# Mutations in a minibinder against VapC

The target is the bacterial ribonuclease VapC.

Target sequence: MVLVDTSIWIDFLQHPASQHADRLEDLIREHNRATVCGIILQEVLQGIRDRRSYTAAKERLTNLPYLDMNMQVYLEAASLYRSLRAQGITVPSADTSIAALAILNRIPLYTRDRHFGVIAELGGLVLYS

Starting binder sequence: MSSKEKFRAEKEAILAKVKEYKKARKDDDDDDDDDDEDDELINFLAGLIIFSLILAYAVYFNQ

Folding the sequences together gives this model.
Amino acid sequence: MVLVDTSIWIDFLQHPASQHADRLEDLIREHNRATVCGIILQEVLQGIRDRRSYTAAKERLTNLPYLDMNMQVYLEAASLYRSLRAQGITVPSADTSIAALAILNRIPLYTRDRHFGVIAELGGLVLYS
Amino acid sequence: MSSKEKFRAEKEAILAKVKEYKKARKDDDDDDDDDDEDDELINFLAGLIIFSLILAYAVYFNQ
């Protein structure tokens, strides 16, 4: 299983011929290995203005494996955020929550957002290559 | 032909039809300047069609 971040979903939907789109397609097609979480669903869907496109994207994204947040994920996210702040680095709290989810589920995160590279330097987070 | 090769051929056919549709629309002399937003929407709809195709393959392959 691979947790697929918002940046990859947007690239796939806007540029389906791209290299990242090809890699995501292989993850889904071969063994349905792409998973989402609530924050990622929200971030992808909230940016879609056209009603028909919104409904179609929602139907497709909700057919994927889904990872739910719980108290332990948010406690880990808070710890990650505090560790980065101690080094003078601030990232969005949504990013630490997504990273914590991947860490606690022991799966790699597929992303183009460089914030996750910084988070991965703390250890624990594996980025999908 | 493998599942991967079949999917790629179908994806390429979809993208080729999208390109042909955009070209046919651009060849209309009446209004060229306002089509860029429509082109972005067409790309997005193509992405959604490809997404549906992949999901169908995932269900079939995982049986």

All structures and outcomes here are computed predictions, not measurements, and real binding may differ.

## Asp34Glu

Asp34Glu ranks about level with the starting design, which remains the baseline. This binder loop position makes no lasting contact with the target as either acidic residue.

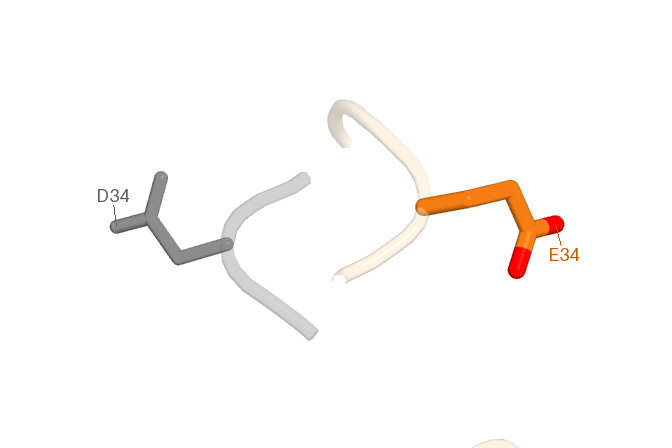
Asp34Glu, with the old binder overlaid on the new pose, the old side chain gray and the new orange; target residues, blue elsewhere, are too distant to appear. Dashes in these pictures mark polar contacts in a single prediction; only those that persist from model to model count as bonds in the text.

## Ala58Gln

Ala58Gln, in the binder's second helix, ranks higher and becomes the baseline. Alanine only touches target Ile28, whereas glutamine hydrogen-bonds to the Ile28 backbone and to target Asn32, and lies against target Arg29. Binder Val59 also gains a backbone hydrogen bond with Arg29. The longer amide side chain probably helps by reaching polar groups where a target helix ends.

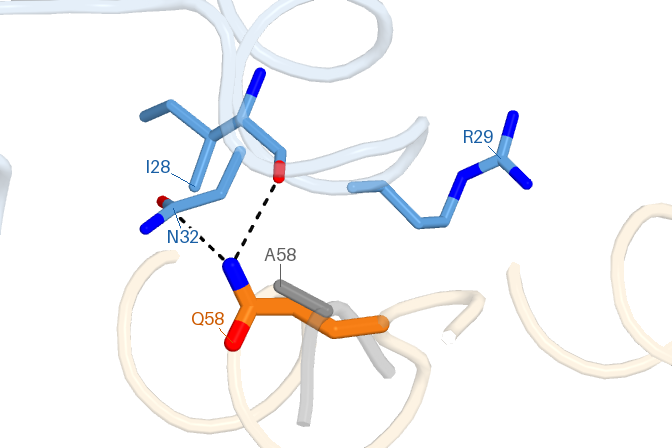
Ala58Gln with target Ile28, Arg29 and Asn32.

## Leu48Phe

Leu48Phe is computed to be strongly unfavorable. Leucine sits against target Leu13, Ser53, Ala56 and Ala57, while its backbone hydrogen-bonds to target Arg60. With phenylalanine, no reliable complex is predicted, suggesting that a rigid ring is too bulky here.

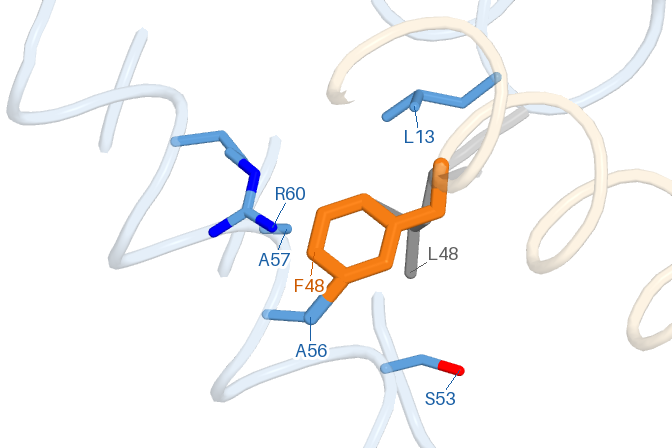
Leu48Phe with target Leu13, Ser53, Ala56, Ala57 and Arg60.

## Glu37Asp

With Glu37Asp the ranking is essentially unchanged, and the baseline stands. Neither side chain at this position in the binder's second helix engages the target consistently.

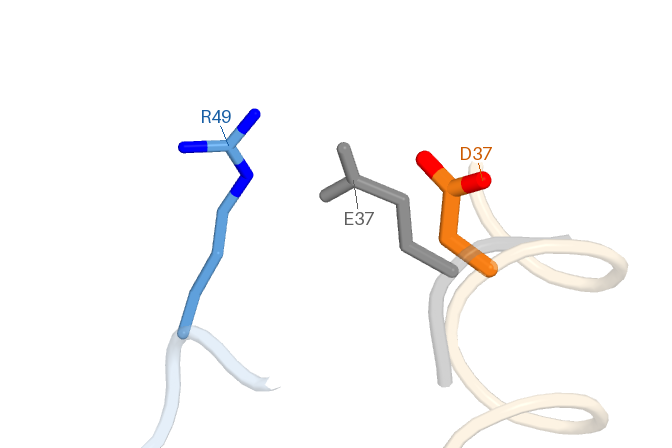
Glu37Asp with target Arg49.

## Val59Gln

The Val59Gln design ranks lower. The backbone hydrogen bond from position 59 to target Arg29 disappears, and glutamine finds no stable partner. Binder Phe61 also leaves target His31, although binder Gln58 rests more closely on target Asn32. The end of the binder helix may have shifted.

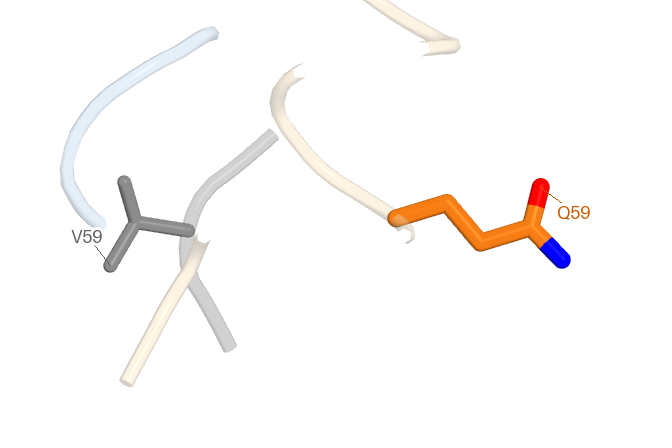
Val59Gln, with the old binder overlaid on the new pose and no target residue in range.

## Phe61Met

Phe61Met is computed to be unfavorable. The ring lies against target His31, while methionine meets target Arg29 and Glu30 instead. Binder Gln58 and Val59 both lose their contacts with Arg29. These losses may outweigh the gains, which include a salt bridge from binder Lys4 to target Asp26.

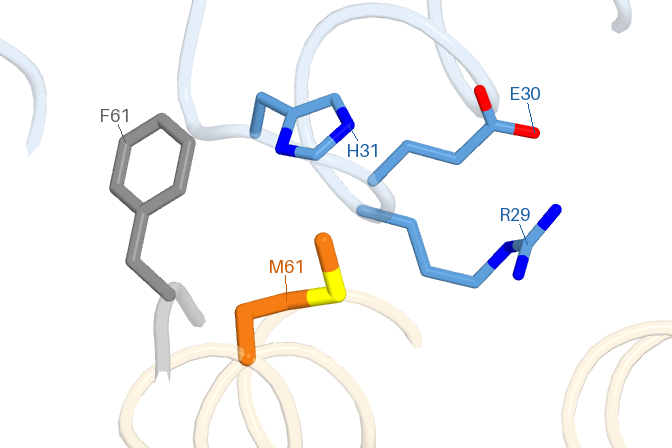
Phe61Met with target Arg29, Glu30 and His31, the old binder overlaid on the new pose.

## Phe51Leu

Phe51Leu ranks below the baseline. Phenylalanine fills a largely hydrophobic site formed by target Trp9, Phe12, Arg60, Leu61 and Leu64, of which leucine reaches only Phe12 and Arg60. Binder Tyr57 and Gln58 also come away from target Arg29. New hydrogen bonds to the backbone of target Leu13 and Gln14 apparently do not compensate in this baseline.

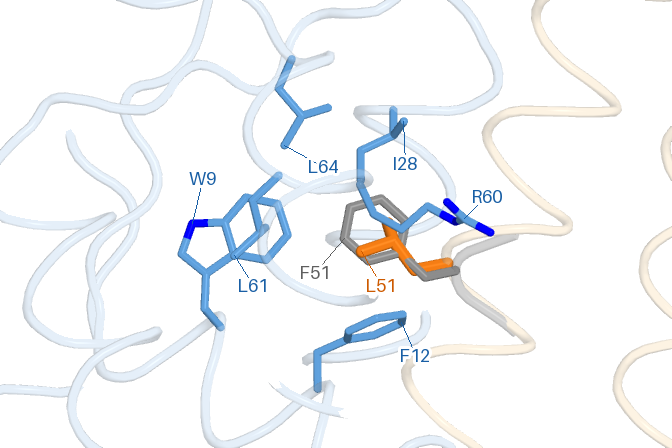
Phe51Leu with target Trp9, Phe12, Ile28, Arg60, Leu61 and Leu64.

## Phe51Ile, Ile54Asn and Gln58Glu

Together, Phe51Ile, Ile54Asn and Gln58Glu rank far lower, and the binder cannot be placed with confidence. The mutations remove the ring from the hydrophobic site, put a polar group beside target Phe12 and Ile28, and replace an amide that can donate a hydrogen bond to the Ile28 backbone with a carboxylate that cannot. Their separate effects are unresolved.

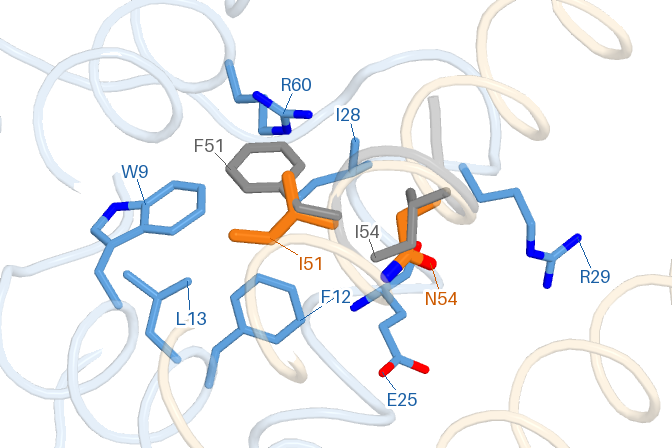
Phe51Ile and Ile54Asn, overlaid on the earlier pose, near target Trp9, Phe12, Ile28 and Arg60.

## Gly47Ala

Gly47Ala is computed to be favorable and is carried forward. Glycine only grazes target Phe12, Leu13 and Pro16, whereas alanine nestles against them. The methyl group likely fills a small hydrophobic gap and may steady the binder's second helix. Binder Asn43 also gains a hydrogen bond to the backbone of target Gln14, and binder Leu55 reaches target Asn63.

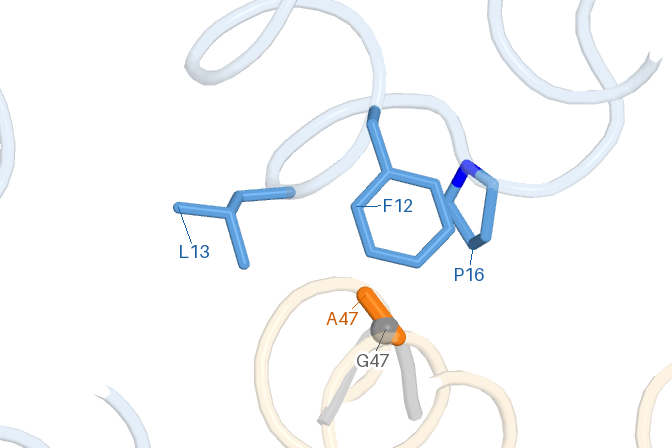
Gly47Ala with target Phe12, Leu13 and Pro16.

## Leu55Met

Leu55Met leaves the ranking about where it was and is not kept. Leucine rests on target Arg60 and Asn63, while methionine only brushes target Ile28, Arg60 and Leu64. Close packing here seems dispensable.

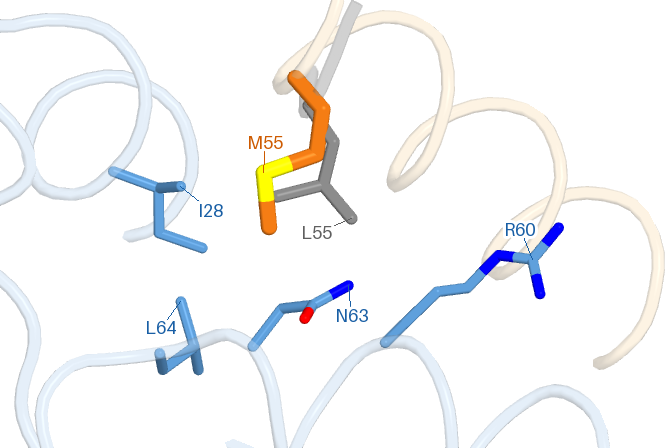
Leu55Met with target Ile28, Arg60, Asn63 and Leu64.

## Glu20Ala

Glu20Ala is computed to be roughly neutral, so the baseline is retained. This position in the binder's first helix has no persistent target contact before or after.

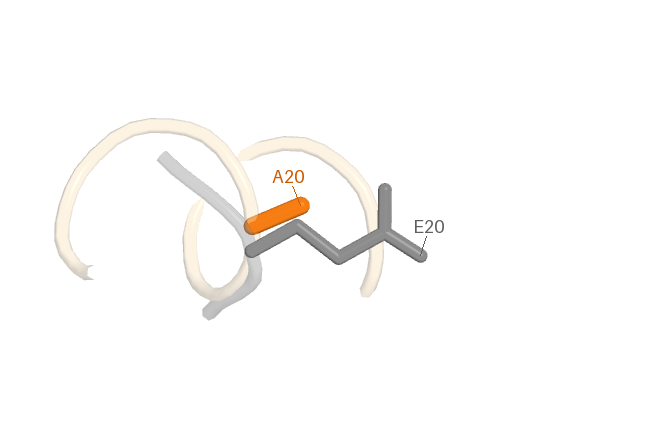
Glu20Ala, with no target residue near enough to show.

## Phe7Ala

The design carrying Phe7Ala ranks lower. In the binder's first helix, the ring covers target Glu25 and Arg29, but alanine reaches only Arg29. Binder Gln58 also loses its hydrogen bond to target Asn32, and binder Ile54 leaves target Phe12. The ring probably supplies useful packing against the aliphatic stems of the charged side chains.

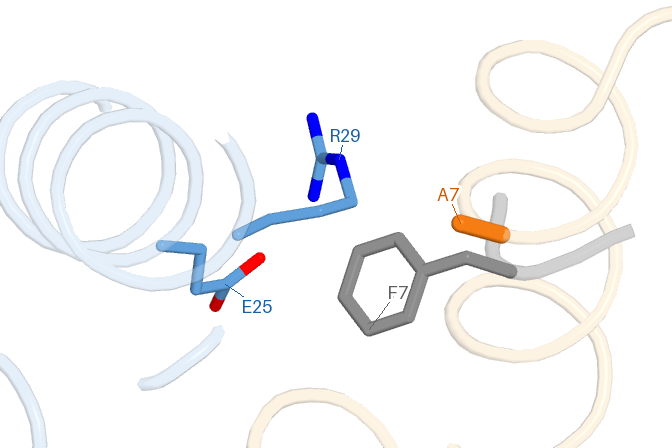
Phe7Ala with target Glu25 and Arg29.

## Leu15Glu

Leu15Glu ranks far lower. Leucine in the binder's first helix touches Ala17 in a target loop, and with glutamate the predicted placement becomes unreliable. A charge may suit this nonpolar spot poorly, though so small a contact does not fully explain the drop.

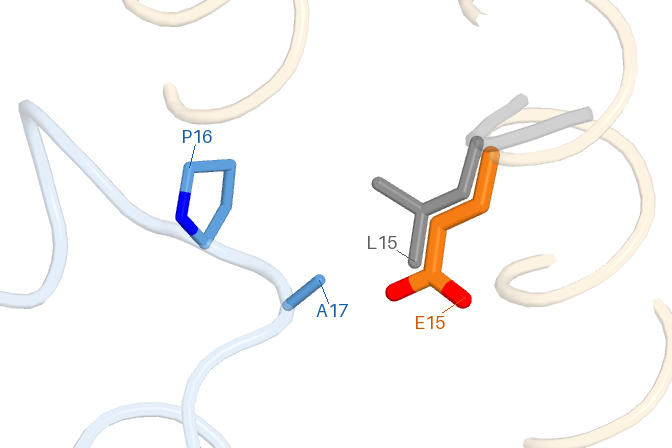
Leu15Glu with target Pro16 and Ala17.

## Leu15Glu, Phe51Trp and Phe61Thr

The combination of Leu15Glu, Phe51Trp and Phe61Thr is computed to be strongly unfavorable. Glu15 does touch target Ala17 here. Trp51 keeps the phenylalanine's partners and adds target Ile28. Thr61 skims target Arg29, replacing a ring that has no regular contact in this baseline. Since Leu15Glu alone causes a large drop, the other mutations cannot be judged.

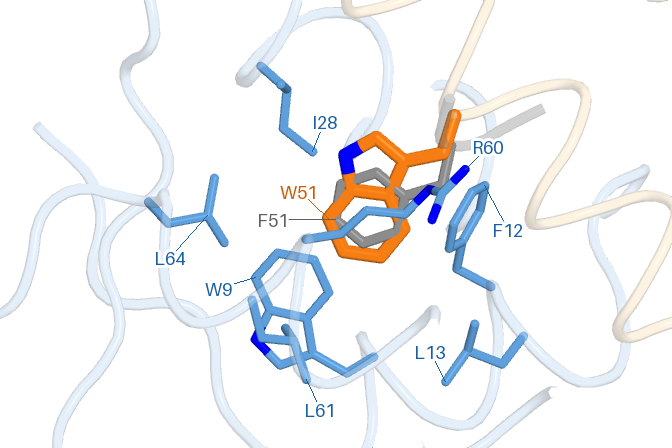
Phe51Trp with target Trp9, Phe12, Leu13, Ile28, Arg60, Leu61 and Leu64.

## Asp38Leu, Ala47Gly and Val59Ala

Asp38Leu, Ala47Gly and Val59Ala yield a design that ranks far lower. Binder positions 38 and 59 have no lasting target contact before or after. Glycine gives up the snug fit against target Phe12, Leu13 and Pro16, and binder Ile50 loses Phe12. Undoing the favorable Gly47Ala probably contributes, but may not account for the whole drop.

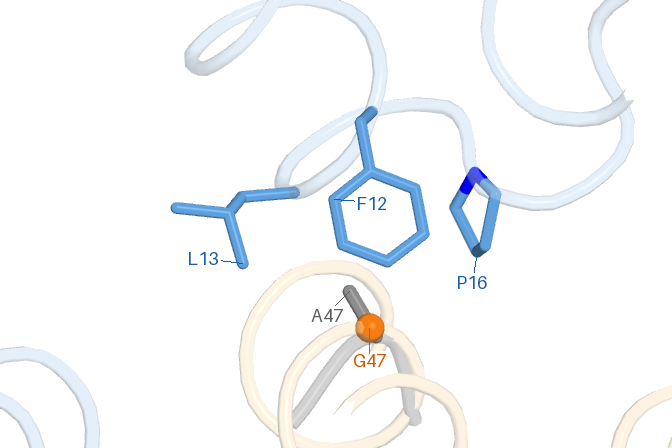
Ala47Gly with target Phe12, Leu13 and Pro16.

## Asp38Lys, Phe44Leu and Ile54Ala

With Asp38Lys, Phe44Leu and Ile54Ala, the design ranks far higher and becomes the baseline. Lys38, like the aspartate, forms no stable target contact. Leu44 keeps target Leu13 and Ser53 but loses Ile48. Ala54 keeps target Ile28 but loses Phe12, Glu25 and Arg29.

Elsewhere, binder Arg8 forms a salt bridge with target Asp26, binder Leu15 reaches target Pro16, and binder Leu41 meets target Asp50, while binder Gln58 loses its bond to the Ile28 backbone. Smaller side chains may let the helices settle differently, but the contacts do not clearly explain the gain, and no single mutation can be credited.

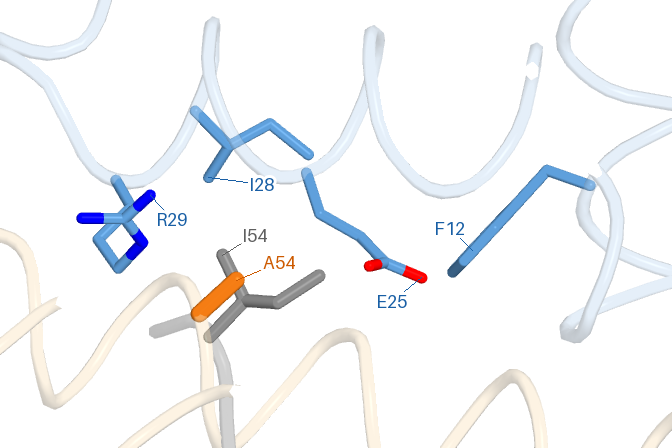
Ile54Ala with target Phe12, Glu25, Ile28 and Arg29.

## Phe51Leu with Lys38, Leu44, Ala47 and Ala54

On this baseline, Phe51Leu ranks about the same and is not adopted. Leucine again keeps target Phe12 and Arg60, losing Trp9, Ile28, Leu61 and Leu64. Binder Ile50 regains target Phe12, which may partly compensate. The contrast with the earlier design suggests that the ring's value depends on its surroundings.

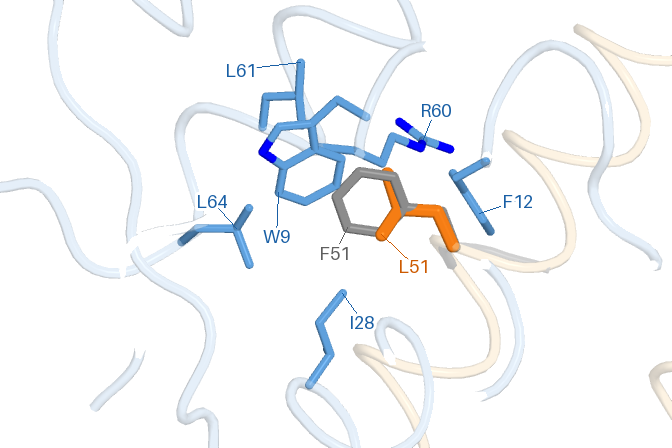
Phe51Leu with target Trp9, Phe12, Ile28, Arg60, Leu61 and Leu64.

## Lys11Tyr, Leu45Gln and Phe61Arg

Lys11Tyr, Leu45Gln and Phe61Arg are jointly computed to be strongly unfavorable, and no dependable arrangement of the complex emerges. In the baseline, Lys11 forms salt bridges with target Asp22 and Glu25 and hydrogen-bonds to the backbone of target Pro16. Leu45 only grazes target Ser53, and Phe61 lies on target Glu30 and His31. Losing the lysine's charge is a plausible cause, but is not tested alone.

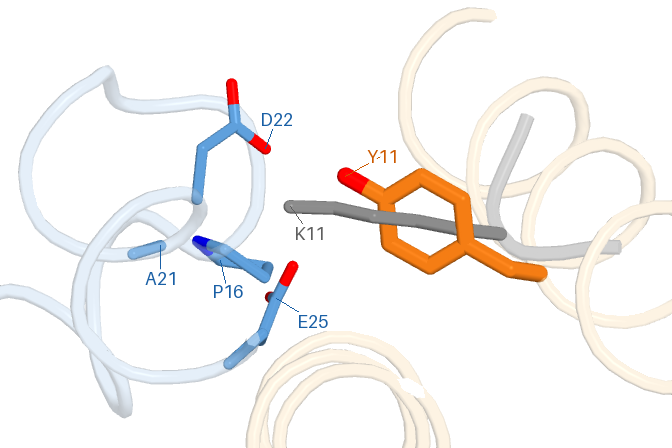
Lys11Tyr, overlaid on the earlier pose, with target Pro16, Ala21, Asp22 and Glu25.

## Final design

The best design carries Asp38Lys, Phe44Leu, Gly47Ala, Ile54Ala and Ala58Gln. It ranks far higher than the start, and its interface is predicted with confidence.

Final binder sequence: MSSKEKFRAEKEAILAKVKEYKKARKDDDDDDDDDDEKDELINLLAALIIFSLALAYQVYFNQ

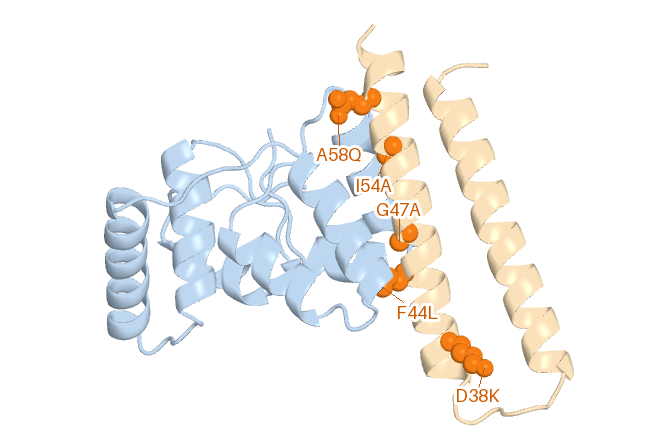
The final complex, with the target pale blue, the binder pale orange and the mutated side chains as orange spheres.

## What the predictions favor

The predictions favor closely fitted nonpolar side chains along the binder's second helix: alanine at 47 against target Phe12, Leu13 and Pro16, and leucine at 48 against target Ser53, Ala56 and Ala57. Phenylalanine at 51 fills the site around target Trp9 and Leu61, although leucine does about as well in the final background. Leu44 and Ala54 are supported only as a set with Lys38. Near the binder's C-terminus, glutamine at 58 suits target Arg29 and Asn32, with Val59 and Phe61 preferred to the single replacements tried.

In the first helix, the predictions favor a ring at 7 over target Glu25 and Arg29, and leucine at 15 beside target Pro16 and Ala17. Binder Lys4, Arg8 and Lys11 complement the acidic patch of target Asp22, Glu25 and Asp26, though none is mutated alone.

The mutations to avoid, by these predictions, are chiefly phenylalanine at 48 and glutamate at 15, followed by glycine at 47, alanine at 7, glutamine at 59 and methionine at 61. Those tried at 20, 34, 37 and 55 make little computed difference.